Substitutions in a minibinder directed at a bacterial acyltransferase

The binder covered a surface of the acyltransferase made of short β-strands and adjoining loops, rich in isoleucine, valine and glycine. All structures and changes in binding described here were computational predictions, not measurements.

Target sequence: MKKIFFLISKVIIPLFYSQKYLTGRWFQYPNVEGYKWCWKAVFLQKILGKNRKVPWPISGQIVVGNKDNIHFDINDLNNFQHYGCYFQNYRGNITLGKGTYIAPNVGIITENHDLLNLDLHQKAQDVVIGEQCWIGMN

Starting binder, 65 residues: SMRVNIEYKNNKFDVELSDDEEEVKIEGKDGTEVIARREDGLVVIRIIDEKGKVAATIQTPAYSH

In silico complex, binder last:
């Protein structure tokens, strides 16, 4: 059953999500957790359109403002599978260091405060969260 | 408590807010600063640029189990 689920998922799920995000530890047999996340998310995300443009599986209870302005290790895809987080990142880039955990209900909001100084090389300000951080209260 | 490493404009900030602390301020070399503060049931970390404007905000519920 588990192997059949994996093989079917490996064929079908790339029709809905970018292959880049279907690699790594969550998608290496016998680990099927990555594909479970995809099947859990696909109807709301790709059929009903909640977070449709996001090319990785993401919980309907999580908000990403701009998919191109958040950068993370593919092995940390777990950060997008729970609830309550909001990445209001229309104005700046967020980079999450490898192994960093984002707890439920955490918000990360970026601002572009230099609108009067229209330097195109500074449109996306980088805020880098270090590796192996825990963002949220324990 | 919460501890996070933040990099912004060639500054590295090691931000820690203990359960007994209301506010922590960390100054960068270039006038940049980070302020972590307890607000309305949240812990709010603000990254403030050299002009005094907020570049980014990280916020999380202040409670843990």
């Amino acid at each position: 059953m588990k192997k059949i689920f994996f093989l079917i998922s490996k064929v079908i799920i790339p029709l809905f999500y970018s292959q880049k995000y279907l690699t790594g530890r969550w998608f290496q047999y016998p680990n099927v957790e990555g594909y479970k996340w995809c099947w859990k998310a696909v109807f709301l995300q790709k059929i009903l359109g909640k977070n449709r443009k996001v090319p990785w599986p993401i919980s309907g209870q999580i908000v990403v403002g701009n998919k191109d302005n958040i950068h993370f290790d593919i092995n940390d895809l777990n950060n997008f599978q729970h609830y309550g987080c909001y990445f209001q990142n229309y104005r700046g880039n967020i980079t999450l260091g490898k192994g960093t955990y984002i707890a439920p209900n955490v918000g990360i909001i970026t601002e572009n405060h230099d609108l009067l100084n229209l330097d195109l090389h500074q449109k996306a300000q980088d805020v880098v969260i270090g590796e192996q951080c825990w963002i949220g209260m324990n | 408590s919460m501890r996070v490493n933040i990099e912004y404009k060639n500054n590295k900030f090691d931000v820690e807010l203990s359960d007994d602390e209301e506010e922590v301020k960390i100054e960068g070399k270039d006038g940049t600063e980070v302020i972590a503060r307890r607000e309305d049931g949240l812990v709010v970390i603000r990254i403030i640029d050299e002009k005094g404007k907020v570049a980014a905000t990280i916020q999380t519920p202040a409670y843990s189990h």

Two binder strands formed most of the starting interface. In the first, Asn5 and Glu7 made backbone hydrogen bonds to target Gly130 and Val128, while Met2 and Val4 lay against target Ile135. In the sixth, Ala55, Thr57 and Gln59 made backbone hydrogen bonds to target Glu111, Ile109 and Gly107, and Ile58 rested on target Ile108. All substitutions were in the binder. Each variant was built from and compared with the reference, the best design up to that point.

(1) The variant p.Pro61His with p.Ser64Thr was predicted to bind worse. His61 retained proline's contact with target Asn105, and position 64 had no persistent contact before or after. Binder Met2 lost its packing against target Gly136, possibly because removing the rigid proline loosened this end of the interface.

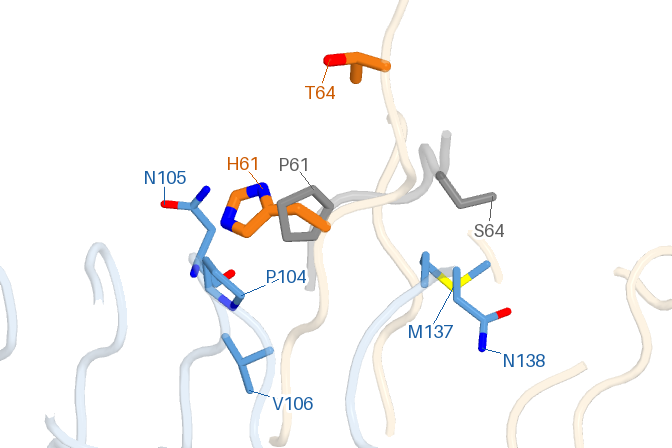
Substitutions p.Pro61His and p.Ser64Thr near target Pro104, Asn105, Val106, Met137 and Asn138, with old side chains in gray, new ones in orange and target residues in blue. The close-ups each come from a single predicted structure, whose polar contacts are dashed; the text goes by what most predictions agree on, which may be fewer bonds.

(2) Computed binding fell sharply with p.Met2Arg and p.Ala56Met. Met2 had lain against target Ile135 and Gly136, and Ala56 against target Thr110, but the variant could not be placed reliably. A charge on a nonpolar patch or added bulk at position 56 could each have been responsible.

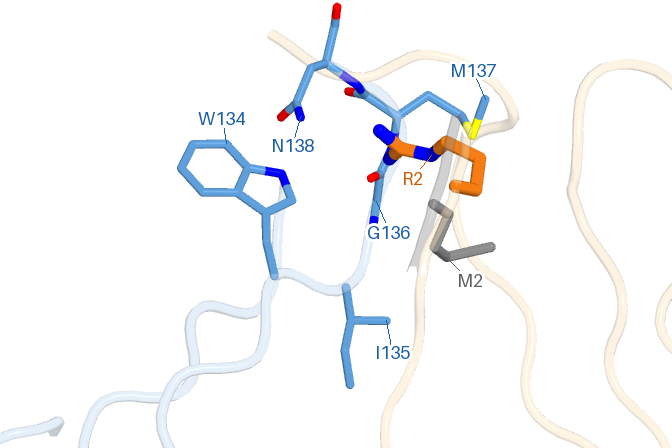
Substitution p.Met2Arg, superimposed on the reference pose, beside target Trp134 through Asn138.

(3) The pair p.Ile58Glu and p.Ser64Arg was strongly disfavored by the calculation, and no dependable binding mode emerged. Ile58 had contacted target Ile108, whereas Ser64 had no lasting partner. The cost of burying a carboxylate against a hydrocarbon side chain was the likelier cause.

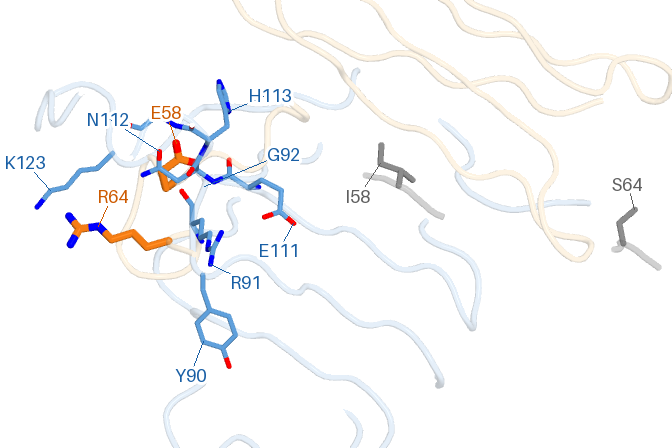
Substitutions p.Ile58Glu and p.Ser64Arg, overlaid on the reference pose, with target residues including Tyr90, Arg91, Glu111 and His113.

(4) Together, p.Ala55Thr and p.Ile58Trp were predicted to weaken binding greatly. The binder's placement became uncertain, so neither the backbone bond from position 55 to target Glu111 nor the packing of position 58 against target Ile108 could be established. Although largely hydrophobic, tryptophan may have been too big for the space.

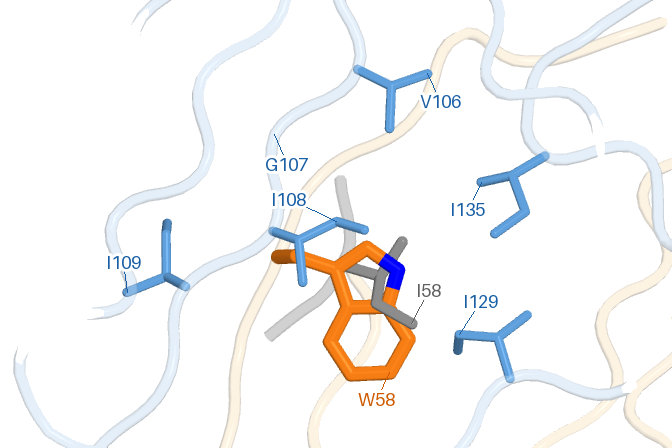
Substitution p.Ile58Trp, superimposed on the reference pose, among target Val106, Ile108, Ile129 and Ile135.

(5) Computed binding was essentially unchanged by p.Asn5Thr and p.Pro61Gly, so neither was kept. Thr5 preserved the backbone bond to target Gly130 but lost contact with target Cys133. Gly61 replaced proline's packing against target Asn105 with a backbone hydrogen bond. Binder Tyr8 and Lys9 gained contact with target Gln125, while binder Gln59 lost packing against target Gly107. Gains and losses may have cancelled.

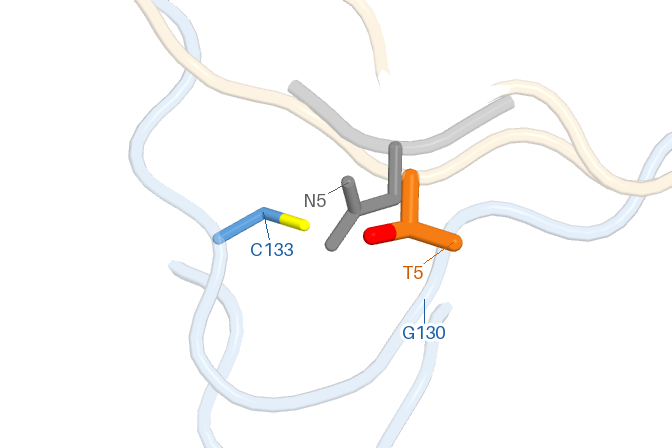
Substitution p.Asn5Thr beside target Gly130 and Cys133.

(6) The calculation disfavored p.Ser1Thr with p.Pro61Gln. Ser1 had only grazed target Gly136, Met137 and Asn138, and Thr1 grazed Asn138 alone. Gln61 made marginal contact with target Asn105 and Met137 in place of proline's firmer fit against Asn105, and binder Gln59 lost packing against target Gly107. A long, flexible side chain may have suited this loop less well than a compact ring.

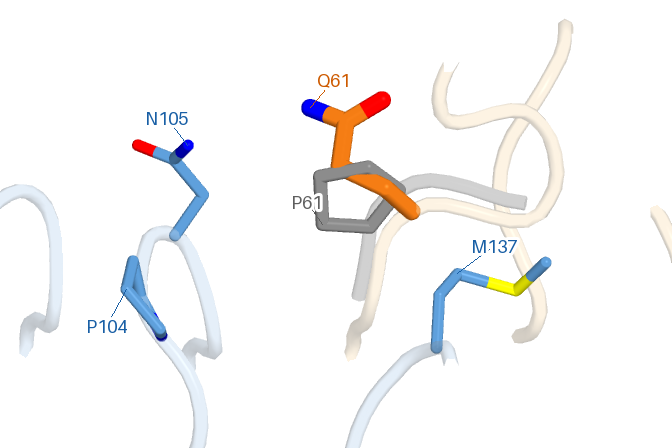
Substitution p.Pro61Gln near target Pro104, Asn105 and Met137.

(7) Combining p.Ala55Thr with p.Thr60His was predicted to weaken binding. Thr55 leaned against target Gln125 but lost the backbone bond to target Glu111. His60 kept contact with target Gly136 and added Val106, and binder Tyr8 hydrogen-bonded to target Gln125, while binder Met2 lost contact with Gly136. Since Thr55 still allowed a defined complex here, Trp58 was the more probable source of the large loss in variant 4.

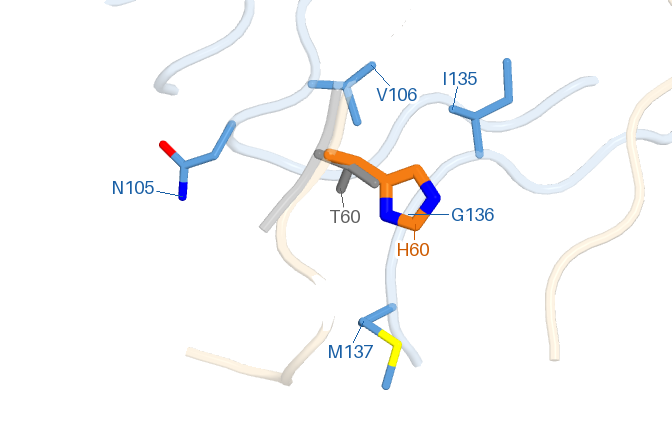
Substitution p.Thr60His among target Asn105, Val106, Ile135, Gly136 and Met137.

(8) A variant carrying p.Met2Ala and p.Asn5His was predicted to bind much worse. Ala2 lost methionine's contacts with target Ile135 and Gly136. His5 kept the backbone bond to target Gly130, resting against that residue instead of Cys133. Read alongside variant 2, this suggested that position 2 needed a long nonpolar side chain.

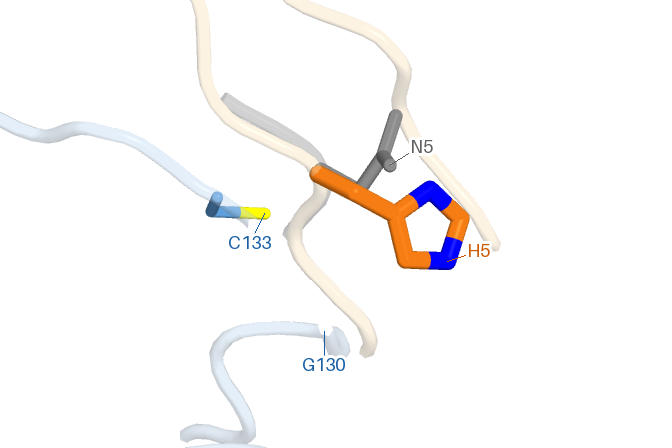
Substitution p.Asn5His beside target Gly130 and Cys133.

(9) Computed binding went down with p.Glu7Gln and p.Ile58Met. Gln7 kept the backbone bond to target Val128 and added packing there, and Met58 reached target Ile129 as well as Ile108. Binder Gln59 lost packing against target Gly107. These contacts did not clearly explain the decline, although methionine is more flexible than isoleucine and less inclined to form a strand.

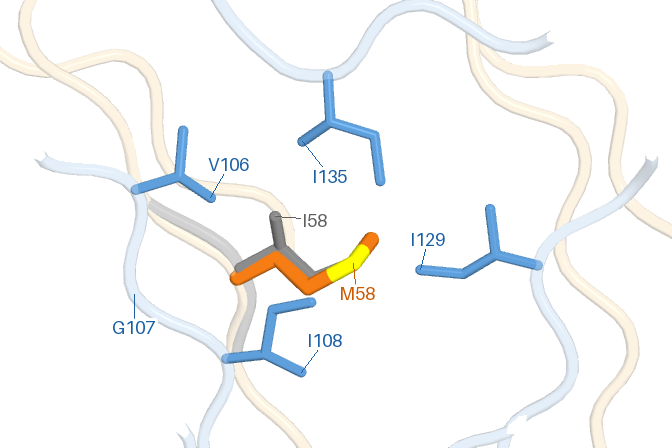
Substitution p.Ile58Met among target Val106, Ile108, Ile129 and Ile135.

(10) With p.Ile6Leu and p.Ala55Leu, the design was predicted to bind worse. Position 6 remained only loosely in touch with target Val128 and Ile129. Leu55 lost the backbone bond to target Glu111 and merely brushed target Thr110, Glu111 and Gln125, suggesting that its bulk disturbed the end of the strand pairing.

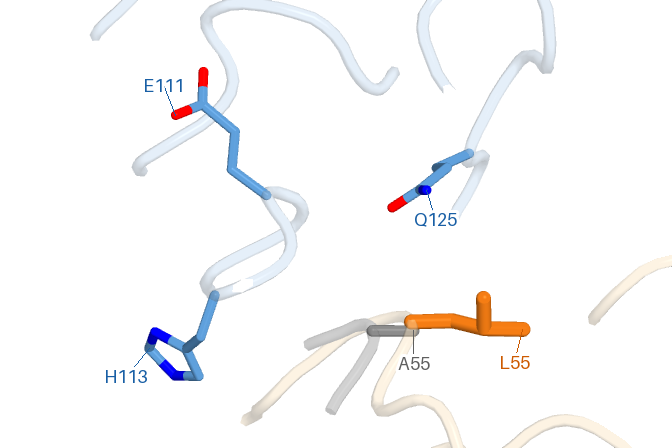
Substitution p.Ala55Leu near target Glu111, His113 and Gln125.

(11) The variant p.Tyr8Phe with p.Thr60Ala was predicted to bind better and became the reference. Tyr8 had only skimmed target Gln125, Asp126 and Val127, whereas Phe8 settled against Gln125 and Val127, perhaps because the ring no longer had a hydroxyl to accommodate. Ala60 exchanged threonine's packing against target Gly136 for light contact with Val106 and Gly136. Binder Asn5 and Gln59 lost packing against target Cys133 and Gly107, respectively. The ring's closer fit was a plausible explanation, but neither substitution was tested alone.

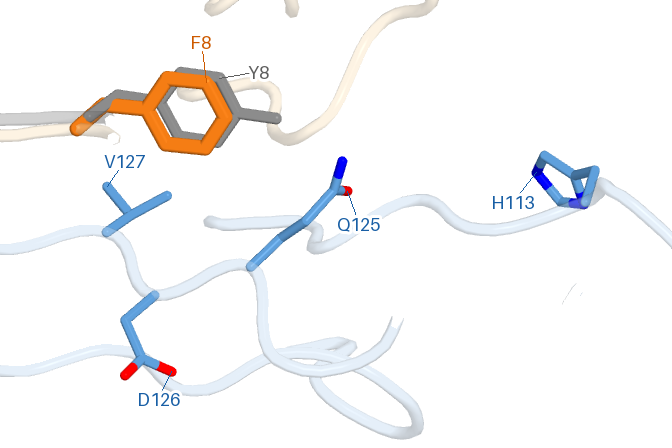
Substitution p.Tyr8Phe near target His113, Gln125, Asp126 and Val127.

(12) The substitutions p.Ile6Leu and p.Ile58Leu were disfavored by the calculation. Leu6 traded faint contact with target Val127 and Val128 for packing against Ile129, and Leu58 contacted target Ile129 in addition to Ile108. The added contacts did not account for the result. Both substitutions removed β-branching, which generally supports strand structure.

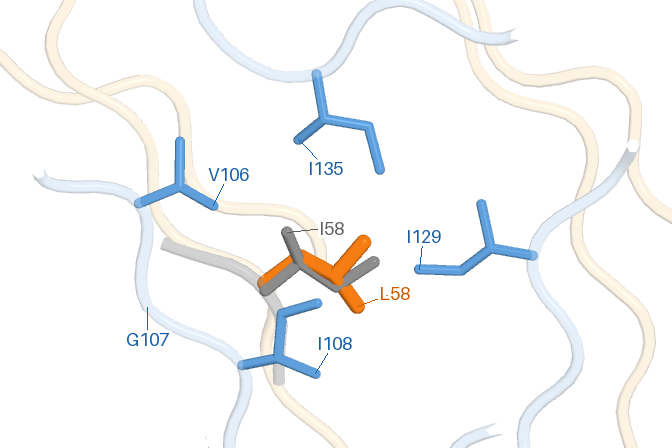
Substitution p.Ile58Leu among target Val106, Ile108, Ile129 and Ile135.

(13) Introducing p.Arg3Met and p.Ala55His lowered computed binding. Met3, like arginine, only grazed target Cys133 and Trp134. His55 kept the backbone bond to target Glu111, lay against target Gln125 and hydrogen-bonded to its backbone. However, binder Met2 lost contact with target Ile135, which may have outweighed these gains.

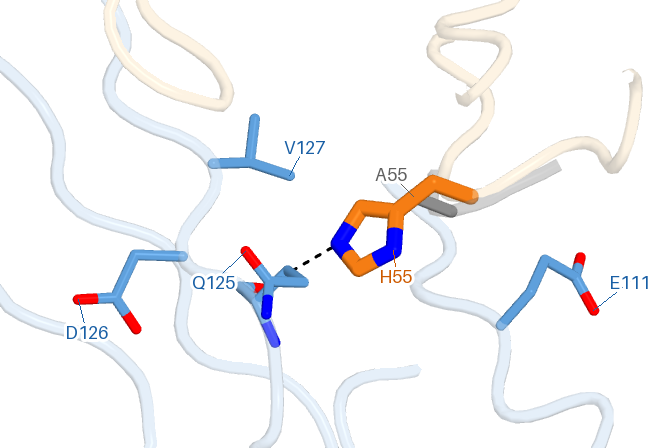
Substitution p.Ala55His near target Glu111, Gln125, Asp126 and Val127.

(14) The pair p.Val4Ile and p.Ala55Ile was predicted to weaken binding. Ile4 stayed against target Ile135 but exchanged Cys133 for Ile129. Binder Met2 gained contact with target Met137, and binder Arg3 formed a backbone bond to target Trp134. Ile55 lost the backbone bond to target Glu111 and made only glancing contacts, a possible cost also seen with leucine.

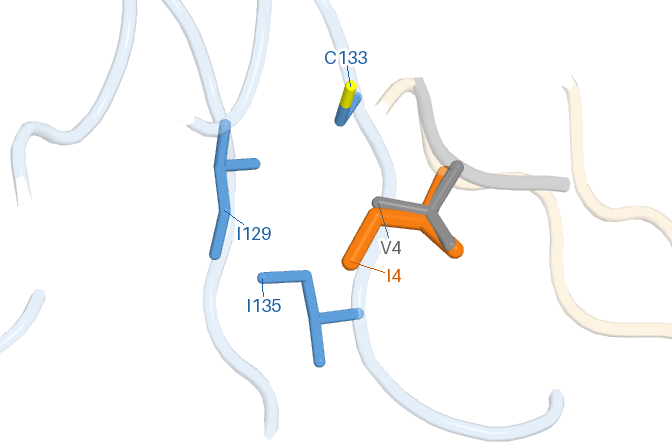
Substitution p.Val4Ile beside target Ile129, Cys133 and Ile135.

(15) Computed binding dropped steeply with p.Ile58Arg and p.Gln59Asn, and the complex had no reliable geometry. In the reference, Ile58 had rested on target Ile108, while Gln59 had hydrogen-bonded to target Tyr86 and, through its backbone, to Gly107. Together with variant 3, this suggested that the hydrophobic surroundings of position 58 tolerated neither charge.

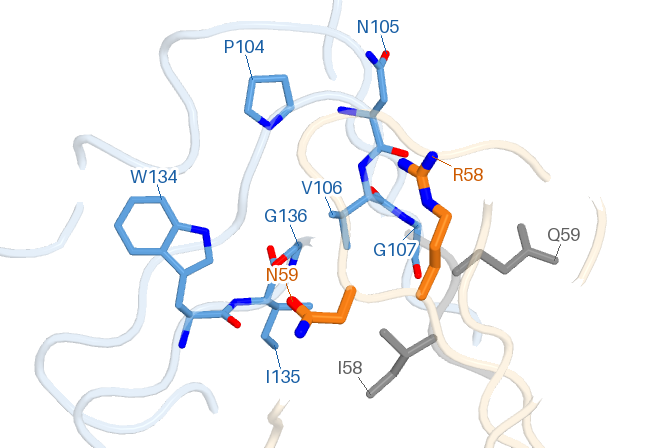
Substitutions p.Ile58Arg and p.Gln59Asn, overlaid on the reference pose, near target Pro104 through Gly107 and Trp134 through Gly136.

(16) The design bearing p.Ala55Ser and p.Thr57Tyr was predicted to bind worse. Tyr57 kept the backbone bond to target Ile109 and added packing against it, and binder Asn5 regained contact with target Cys133. Ser55 touched target Gln125 but lost the backbone bond to Glu111. Because serine is small, bulk alone seemed insufficient to explain the results at position 55.

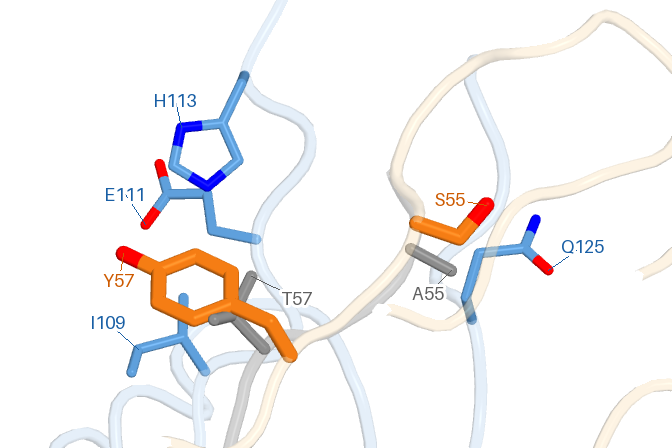
Substitutions p.Thr57Tyr and p.Ala55Ser near target Ile109, Glu111, His113 and Gln125.

(17) The calculation favored p.Ser18Lys with p.Gln59Arg, and both were carried forward. Loop position 18 had no persistent target contact with either side chain. Arg59 kept the backbone bond to target Gly107 but lost glutamine's hydrogen bond to target Tyr86. Binder Ile58 gained contact with target Ile129 and binder Pro61 with target Val106, while binder Met2 lost Ile135. The sixth strand may have seated more closely, but no new contact of either substituted residue explained the gain.

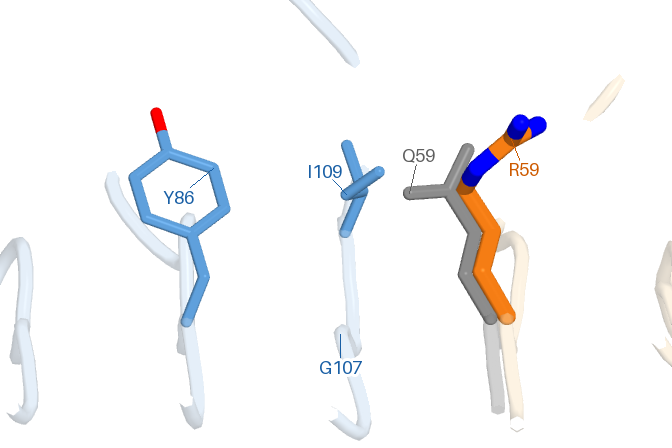
Substitution p.Gln59Arg near target Tyr86, Gly107 and Ile109.

Variant 17 was the best design overall. It carried p.Tyr8Phe, p.Ser18Lys, p.Gln59Arg and p.Thr60Ala, had a confidently modelled interface and was predicted to bind far better than the starting design.

Final binder: SMRVNIEFKNNKFDVELKDDEEEVKIEGKDGTEVIARREDGLVVIRIIDEKGKVAATIRAPAYSH

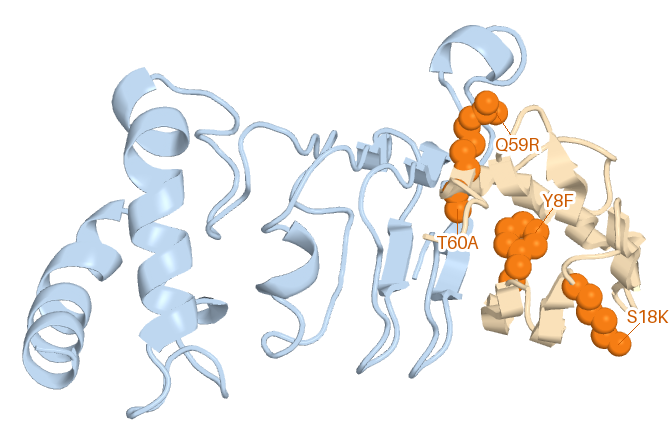
The whole final complex, with the target in pale blue, the binder in pale orange and side chains that differ from the start as orange spheres.

Because all substitutions came in pairs, preferences at single positions remained inferences. The predictions favored a binder that paired two strands with the target backbone, through positions 5 and 7 to target Gly130 and Val128, and through positions 55, 57 and 59 to target Glu111, Ile109 and Gly107. Nonpolar binder side chains completed the interface: Met2 at target Gly136, Val4 at Cys133 and Ile135, Phe8 and Ile47 at Val127, Ala56 at Thr110, and Ile58 at Ile108 and Ile129. Binder Pro61 and Tyr63 lay against target Met137, with Pro61 also covering Asn105 and Val106.

The calculations favored a medium-sized, β-branched hydrophobic residue at binder position 58, a long nonpolar one at 2, an aromatic ring without a hydroxyl at 8, and alanine at 55. Arginine at 59 and alanine at 60 were compatible with improved computed binding. The changes to avoid were a charge or a large ring at 58, a charged or truncated side chain at 2, any tested replacement of Ala55, and larger polar residues at 61. Extra side-chain contacts alone did not reliably improve predicted binding.